Researcher: The surface this nanobody covers is a patch of loops and strands on a siderophore-interacting protein from Actinomycetes.

The target sequence is TGEPGSWLLVGDETAIPAIRRFAALIPEGTPARIVIETVSAGREVEIDAPVPVEWLHRGEAPAGSALITFLDALTADDAVGTDPFVFIAAEQSIVKPGRALLTRWGVDSANAVVKGYWKRGEAEYHAPH

The starting binder is EVQLVESGGGQVETGGSLRLSCQASGSISELWYVAWFRQRPGKEREFVATISRKKGYKTYGSSVKGRFTISRDNAKSTVYLQMNSLKPEDTAVYYCYAKQRGRYSWGQGTQVTVSS

In silico complex, binder last:
């Protein structure tokens, strides 16, 4: 079929629309993890997927910090399953840890997306709180 | 629309055990998964454990892994959370959550208090 054997979807609030689109493709019974960083629980949204979202709340910590901690803790033995599709998108600082994860898991870049959707500092300048 | 009722909360000493139950008003075999969340005093709500419909996959939050066990009884439309080796840090309101495509439900919560 060409469908992935497993899924890892990781991002911050800016990645939620893309994560929704990928999550809608996950077949029930397929190994998958969805991990999303928000400022607080009040920023969570419902996502239709056959697995729960693992929400990480950063509070006052720098954007991306909870996601980076999560990604850095994943070892080769933590791979979700075989033939994974990996989507990682968040503030720019996610790119290096994301690419390091692809290397640790042996994931071909053709089966992954690792992107910085925005850059910390500029968002705070242009996005009133 | 699935209604969820938690029970089994209460007070227990450190090191003790409790079993929480989440009774669903309809068949849990129609749900993608059932999960437990908790809210500790002064903290945001956090994921505790989940069990999926298909294949019964179980996932646990890092703070409870190895101490808590989730299970289900489809005939009774009930999901259980066995909590062993309880610590004061486990004091929280525990919520049951059920998810299906386009639909979700929260239970009312049950208080667990772990005394030192």
């Amino acid at each position: 079929t060409g469908e992935p054997g497993s899924w890892l979807l990781v991002g911050d609030e800016t990645a939620i629309p893309a994560i929704r689109r990928f999550a809608a493709l996950i077949p029930e019974g397929t190994p998958a993890r969805i991990v999303i960083e928000t400022v607080s629980a009040g920023r969570e949204v419902e996502i239709d997927a056959p697995v729960p979202v693992e929400w990480l709340h950063r509070g006052e910590a720098p954007a991306g910090s909870a996601l980076i901690t999560f990604l850095d803790a994943l070892t080769a033995d933590d791979a979700v399953g075989t033939d994974p599709f990996v989507f990682i998108a968040a503030e720019q600082s996610i790119v290096k840890p994301g690419r390091a994860l692809l290397t640790r898991w042996g994931v071909d870049s053709a089966n992954a997306v690792v992107k910085g959707y925005w850059k910390r500092g500029e968002a705070e300048y242009h996005a009133p709180h | 629309e699935v209604q969820l009722v938690e029970s089994g909360g209460g007070q227990v000493e450190t090191g003790g055990s409790l079993r929480l139950s989440c009774q669903a008003s309809g068949s849990i075999s129609e749900l993608w998964y059932v999960a437990w969340f908790r809210q500790r005093p002064g903290k945001e709500r956090e994921f505790v454990a989940t069990i999926s419909r298909k294949k019964g996959y179980k996932t646990y939050g890092s703070s409870v892994k190895g101490r808590f066990t989730i299970s289900r009884d489809n005939a009774k439309s009930t999901v259980y959370l066995q909590m062993n080796s309880l610590k004061p840090e486990d004091t929280a309101v525990y919520y049951c959550y059920a998810k299906q495509r386009g639909r979700y439900s929260w239970g009312q919560g049950t208080q667990v208090t772990v005394s030192s």

Modeller: All structures and binding effects here come from computation, with nothing measured. Numbering runs sequentially along each chain, without an antibody scheme. Each variant is compared with the parent, the best design so far.

Researcher: Determine whether predicted binding rises after Y to W at position 33 and G to R at position 102.

Modeller: Yes, it rises sharply, and this variant becomes the parent. In CDR1, Y33 rests against the target's P52. W33 spans the target's P50, V51 and P52 and hydrogen-bonds to the backbone of its A49, plausibly because the indole offers both a broad face and an NH donor. Position 102, in CDR3, has no stable contact either way. The pose also shifts, bringing binder A35, E44 and F47 against target P52, A41 and E54, respectively. Neither mutation is tested alone.

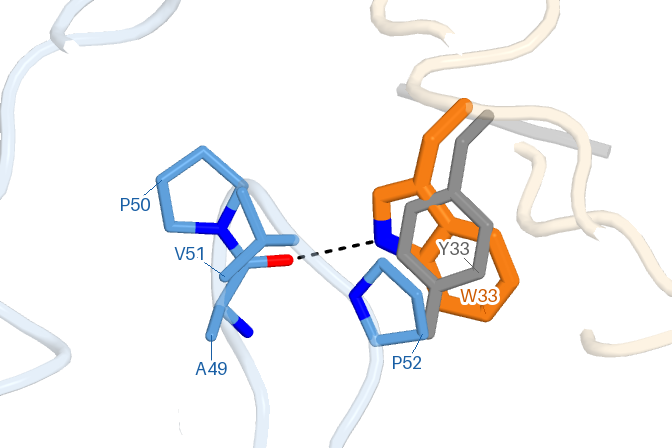
Y to W at position 33, with the old side chain gray, the new one orange and target A49 to P52 blue. Throughout, dashed lines are the polar contacts of just the one model drawn; some don't hold up in repeat predictions, and the text doesn't count them.

Researcher: Are T to E at position 50 and Y to D at position 57 expected to increase affinity?

Modeller: No; a large decrease is expected, and no reliable pose emerges. In the parent, these CDR2 residues lie against target prolines, T50 on P52 and Y57 on P31. Carboxylates probably suit those nonpolar rings poorly.

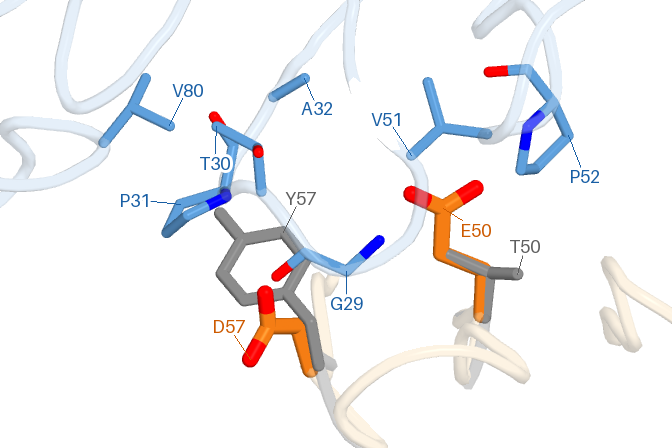
T to E at 50 and Y to D at 57, overlaid on the parent's pose near target P31 and P52.

Researcher: Would K to Y at position 54 and Y to N at position 104 tighten or loosen the modelled grip?

Modeller: Loosen it greatly, leaving the pose uncertain. The parent's K54, in CDR2, leans on target E28, and its Y104, in CDR3, on target E46. Losing a positive charge near an acid could hurt, as could losing the ring at 104.

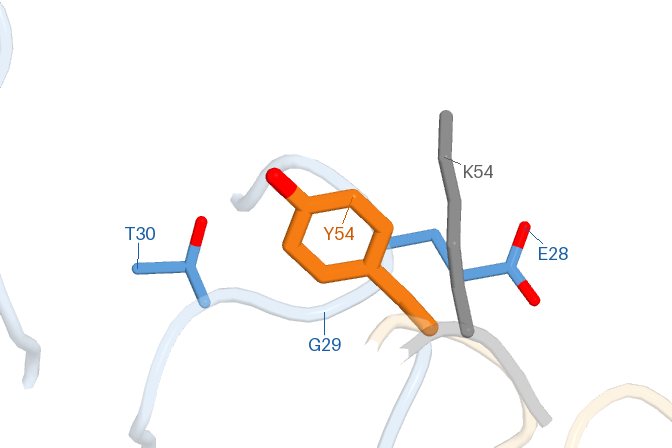
K to Y at 54, overlaid on the parent's pose beside target E28, G29 and T30.

Researcher: Does predicted binding rise after R to K at position 53 and Y to D at position 104?

Modeller: No, it falls steeply, with no dependable pose. R53, in CDR2, forms a salt bridge with target E28, and lysine keeps the charge but changes the geometry. D104 would put an acid where the ring meets target E46, so repulsion may contribute.

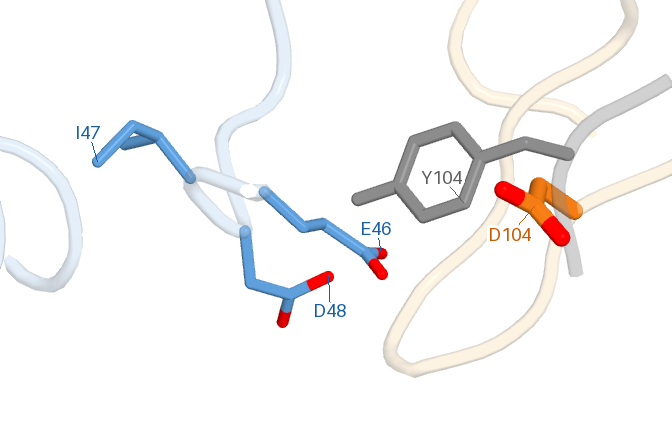
Y to D at 104, near target E46, I47 and D48.

Researcher: Should we expect higher affinity from W to Y at position 33 and S to V at position 52?

Modeller: No; expect a large decrease. The binder has no clear placement. S52, in CDR2, only grazes target P50, whereas W33 covers target A49 to P52. Reverting to tyrosine is the likelier cause, though valine may add to it.

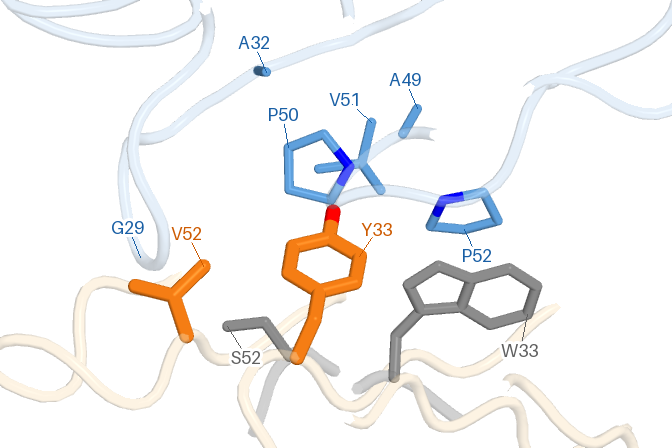
W to Y at 33 and S to V at 52, beside target A49 to P52.

Researcher: Would W to L at position 33 and Y to I at position 57 tighten or loosen the predicted hold?

Modeller: Loosen it badly, and the pose is unresolved. Both side chains stay hydrophobic, but the flat rings against target P50 to P52 and P31 are gone. Leucine also cannot supply the indole's hydrogen bond, so hydrophobicity alone seems insufficient.

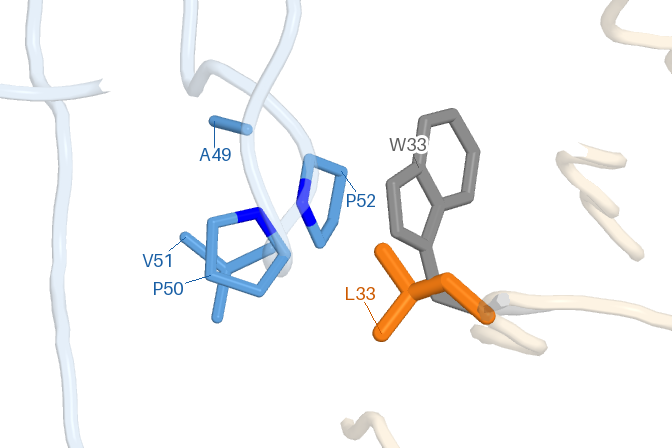
W to L at 33, next to target A49 to P52.

Researcher: Determine whether computed binding rises after R to L at position 53 and T to Y at position 59.

Modeller: No, it drops a long way, despite new contacts. In CDR2, T59 touches target R33, while Y59 packs against target A32, R33 and V80 and hydrogen-bonds to the A32 backbone. The binder's Y60 backbone bonds to target R33, and its K99 trades packing on target D48 for a salt bridge with target E46. But L53 makes no lasting contact, and losing the bridge to target E28 may outweigh those additions.

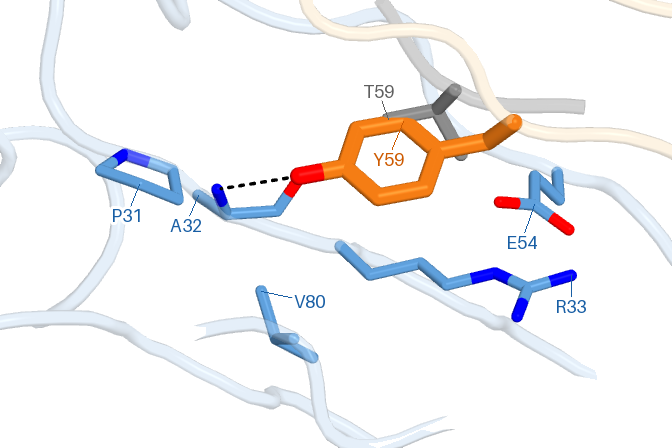
T to Y at 59, with target A32, R33 and V80.

Researcher: Are A to G at position 35 and T to Y at position 50 expected to increase affinity?

Modeller: No; a decrease is expected. Both parent residues touch target P52. Glycine gives up that contact at the end of CDR1, while Y50 keeps it and adds target V51. The larger ring apparently doesn't make up for the missing methyl, or fits less well itself.

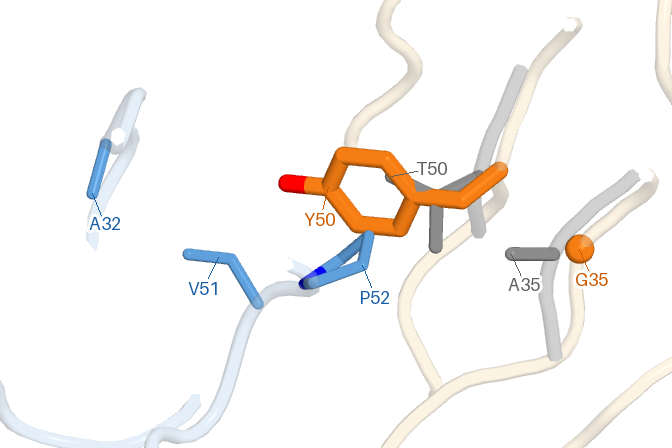
A to G at 35 and T to Y at 50, around target V51 and P52.

Researcher: Would Y to L at position 57 and Y to V at position 104 tighten or loosen the modelled grip?

Modeller: Loosen it considerably, with no trustworthy pose. The parent's rings cover target P31 and E46, and these shorter, branched side chains may not reach or lie against them as well.

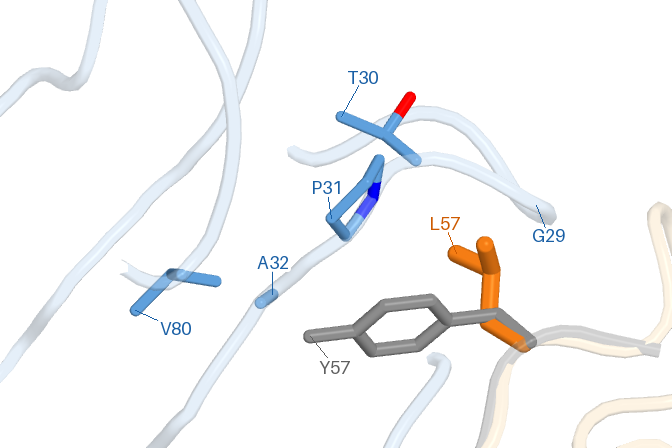
Y to L at 57, overlaid on the parent's pose near target P31 and V80.

Researcher: Does computed binding rise after W to Y at position 32 and K to R at position 54?

Modeller: No, it falls. W32, in CDR1, packs against target A49 and P50, while Y32 merely brushes P50. R54 rests on target E28 as lysine does. The visible loss is at 32, though that doesn't establish the cause.

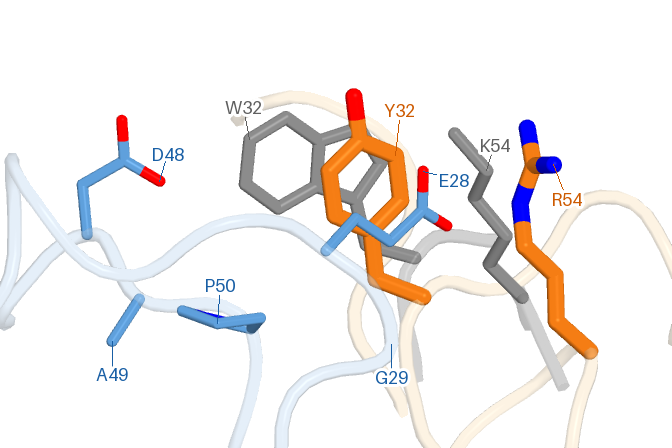
W to Y at 32 and K to R at 54, near target E28, A49 and P50.

Researcher: Are K to N at position 54 and K to R at position 99 expected to raise affinity?

Modeller: No; a large decrease is expected, without a settled pose. Asparagine removes the long, charged side chain beside target E28. K99, in CDR3, both packs against and forms a salt bridge with target D48, an arrangement the bulkier arginine may not reproduce.

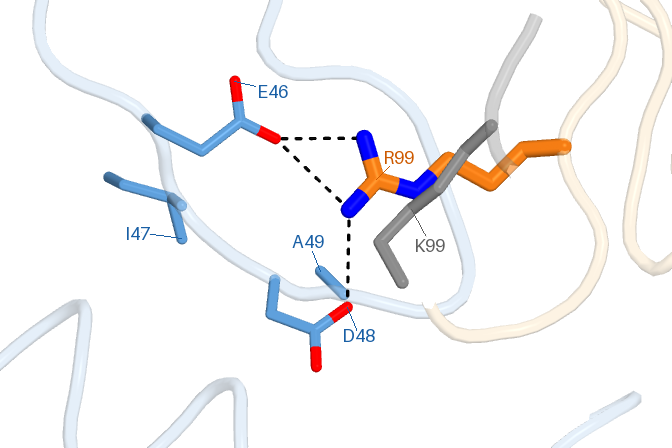
K to R at 99, beside target E46 to A49.

Researcher: Would W to Y at position 32 with K to R at position 99 tighten or loosen the predicted hold?

Modeller: Loosen it greatly, and again the pose is unreliable. These mutations alter contacts with target D48, A49 and P50. Y32 retains a pose when paired with R54, whereas neither variant with R99 does, which points toward arginine fitting poorly at 99.

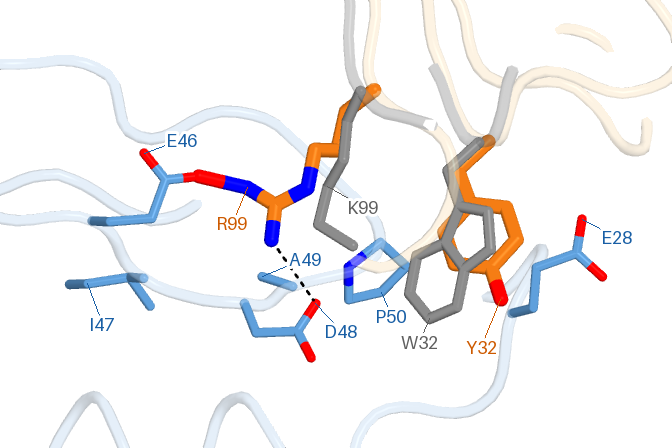
W to Y at 32 and K to R at 99, around target D48, A49 and P50.

Researcher: Determine whether predicted binding rises after Y to L at position 57 and K to E at position 99.

Modeller: No, it falls heavily, with no convincing placement. Glutamate would face target D48 with like charge in place of a salt bridge. The ring on target P31 goes too, so either mutation could be responsible.

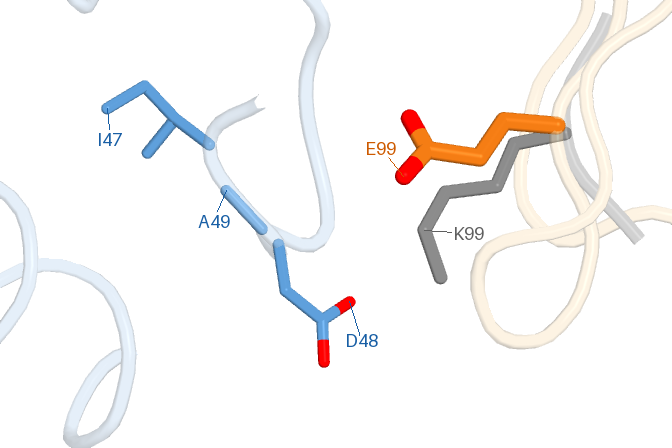
K to E at 99, overlaid on the parent's pose by target I47, D48 and A49.

Researcher: Are W to F at position 32 and Y to M at position 57 expected to increase affinity?

Modeller: Yes, an increase is expected, and both carry into the new parent. M57 extends tyrosine's contact with target P31 to G29 and T30, perhaps because an unbranched, flexible chain can follow the loop. F32 only skims target E28 and P50, so tryptophan's fuller packing appears dispensable. Binder Y97 gains a hydrogen bond to target E46, and the binder's R45 backbone gains one to target H57. The credit can't be divided.

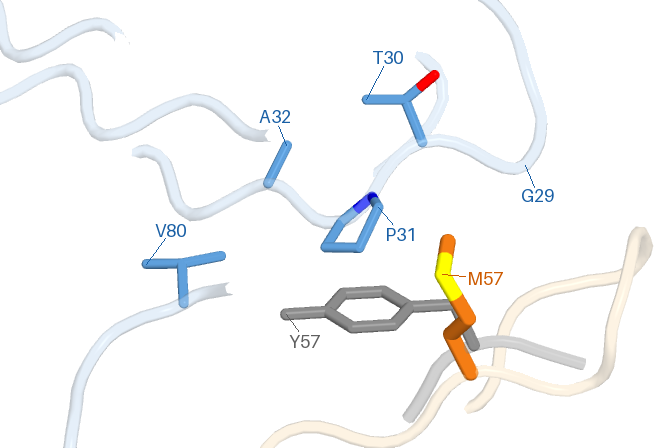
Y to M at 57, along target G29, T30 and P31.

Researcher: Would F to Y at position 32 and S to N at position 52 tighten or loosen the modelled grip?

Modeller: Loosen it. Position 32 still brushes target E28 and P50, and position 52 still grazes target P50. Binder K55 loses its contact with target G29, but the contacts at the mutated positions don't explain the decline.

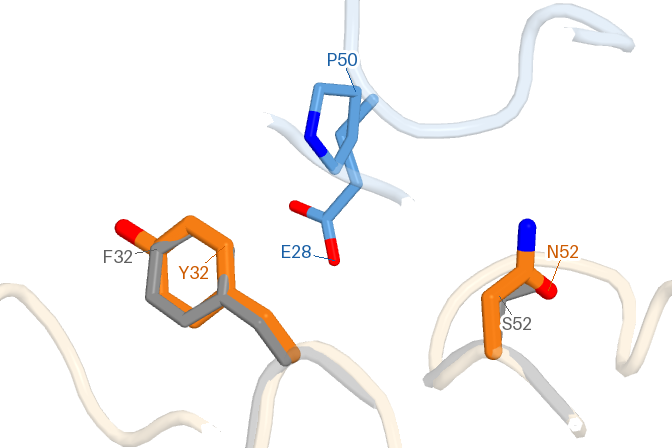
F to Y at 32 and S to N at 52, near target E28 and P50.

Researcher: Does computed binding rise after A to P at position 35 and T to S at position 50?

Modeller: No, it drops sharply, and no firm pose remains. Both parent residues meet target P52. Serine lacks threonine's methyl, and proline removes a backbone NH, which may distort the binder's strand.

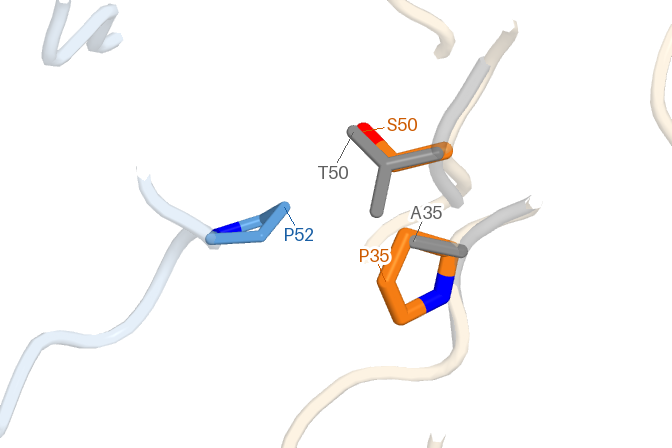
A to P at 35 and T to S at 50, overlaid on the parent's pose at target P52.

Researcher: Are M to Y at position 57 and R to G at position 101 expected to increase affinity?

Modeller: Yes, an increase is expected, so this becomes the parent. Y57 gives up methionine's contacts with target G29 and T30, keeps P31 and hydrogen-bonds to the backbone of target V80. In CDR3, R101 scarcely reaches target D48, and G101 has no persistent contact. Binder R45 loses a salt bridge with target E44. The new hydrogen bond or a freer CDR3 could explain the gain.

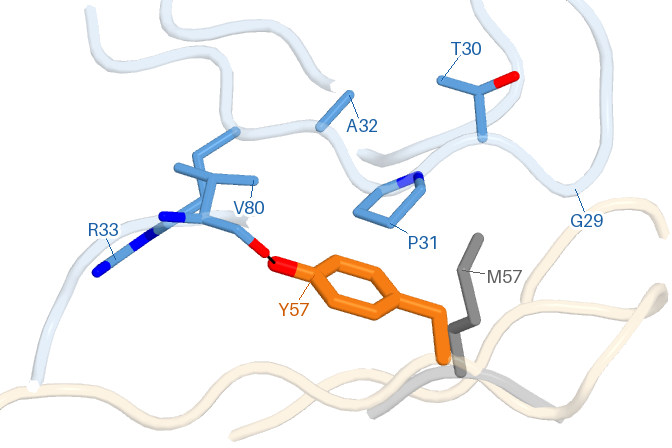
M to Y at 57, with target G29, T30, P31 and V80.

Researcher: Which design is best overall?

Modeller: That last variant, predicted to bind far better than the start, with a confidently modelled interface. It carries F32, W33, G101 and R102, with the original Y57 restored.

Its sequence is EVQLVESGGGQVETGGSLRLSCQASGSISELFWVAWFRQRPGKEREFVATISRKKGYKTYGSSVKGRFTISRDNAKSTVYLQMNSLKPEDTAVYYCYAKQGRRYSWGQGTQVTVSS

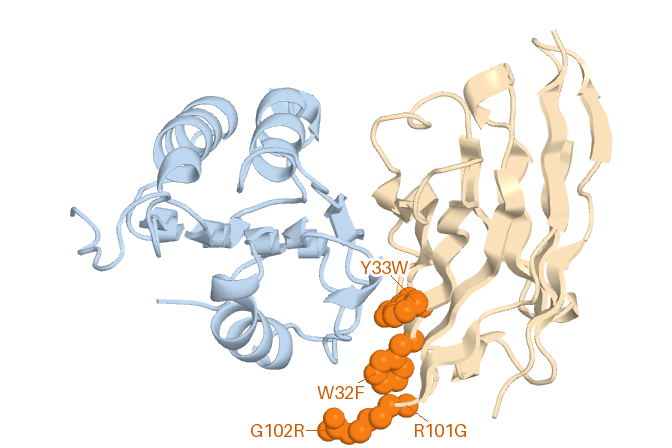
The final complex, with the target pale blue, the binder pale orange and side chains that differ from the start as orange spheres.

Researcher: What does this target want from a binder?

Modeller: The predictions favor tryptophan at 33, covering target P50 to P52 and bonding to the backbone of target A49 and V51, with the binder's small A35 and T50 retained nearby. They favor positive side chains facing the target's acids: R53 and K54 at E28, K99 and R102 at D48, and framework K65 at D78. Binder Y97 and Y104 meet target E46, while tyrosine or methionine at 57 covers target P31. Phenylalanine suits 32, and framework E44 and F47 extend the contact to target A41 and E54.

The predictions argue against acids at 50, 57, 99 or 104, branched aliphatic residues in place of the rings at 33, 57 or 104, tyrosine at 32, and even charge-preserving swaps at 53 or 99. Since every variant carries two mutations, these preferences for single positions remain inferences.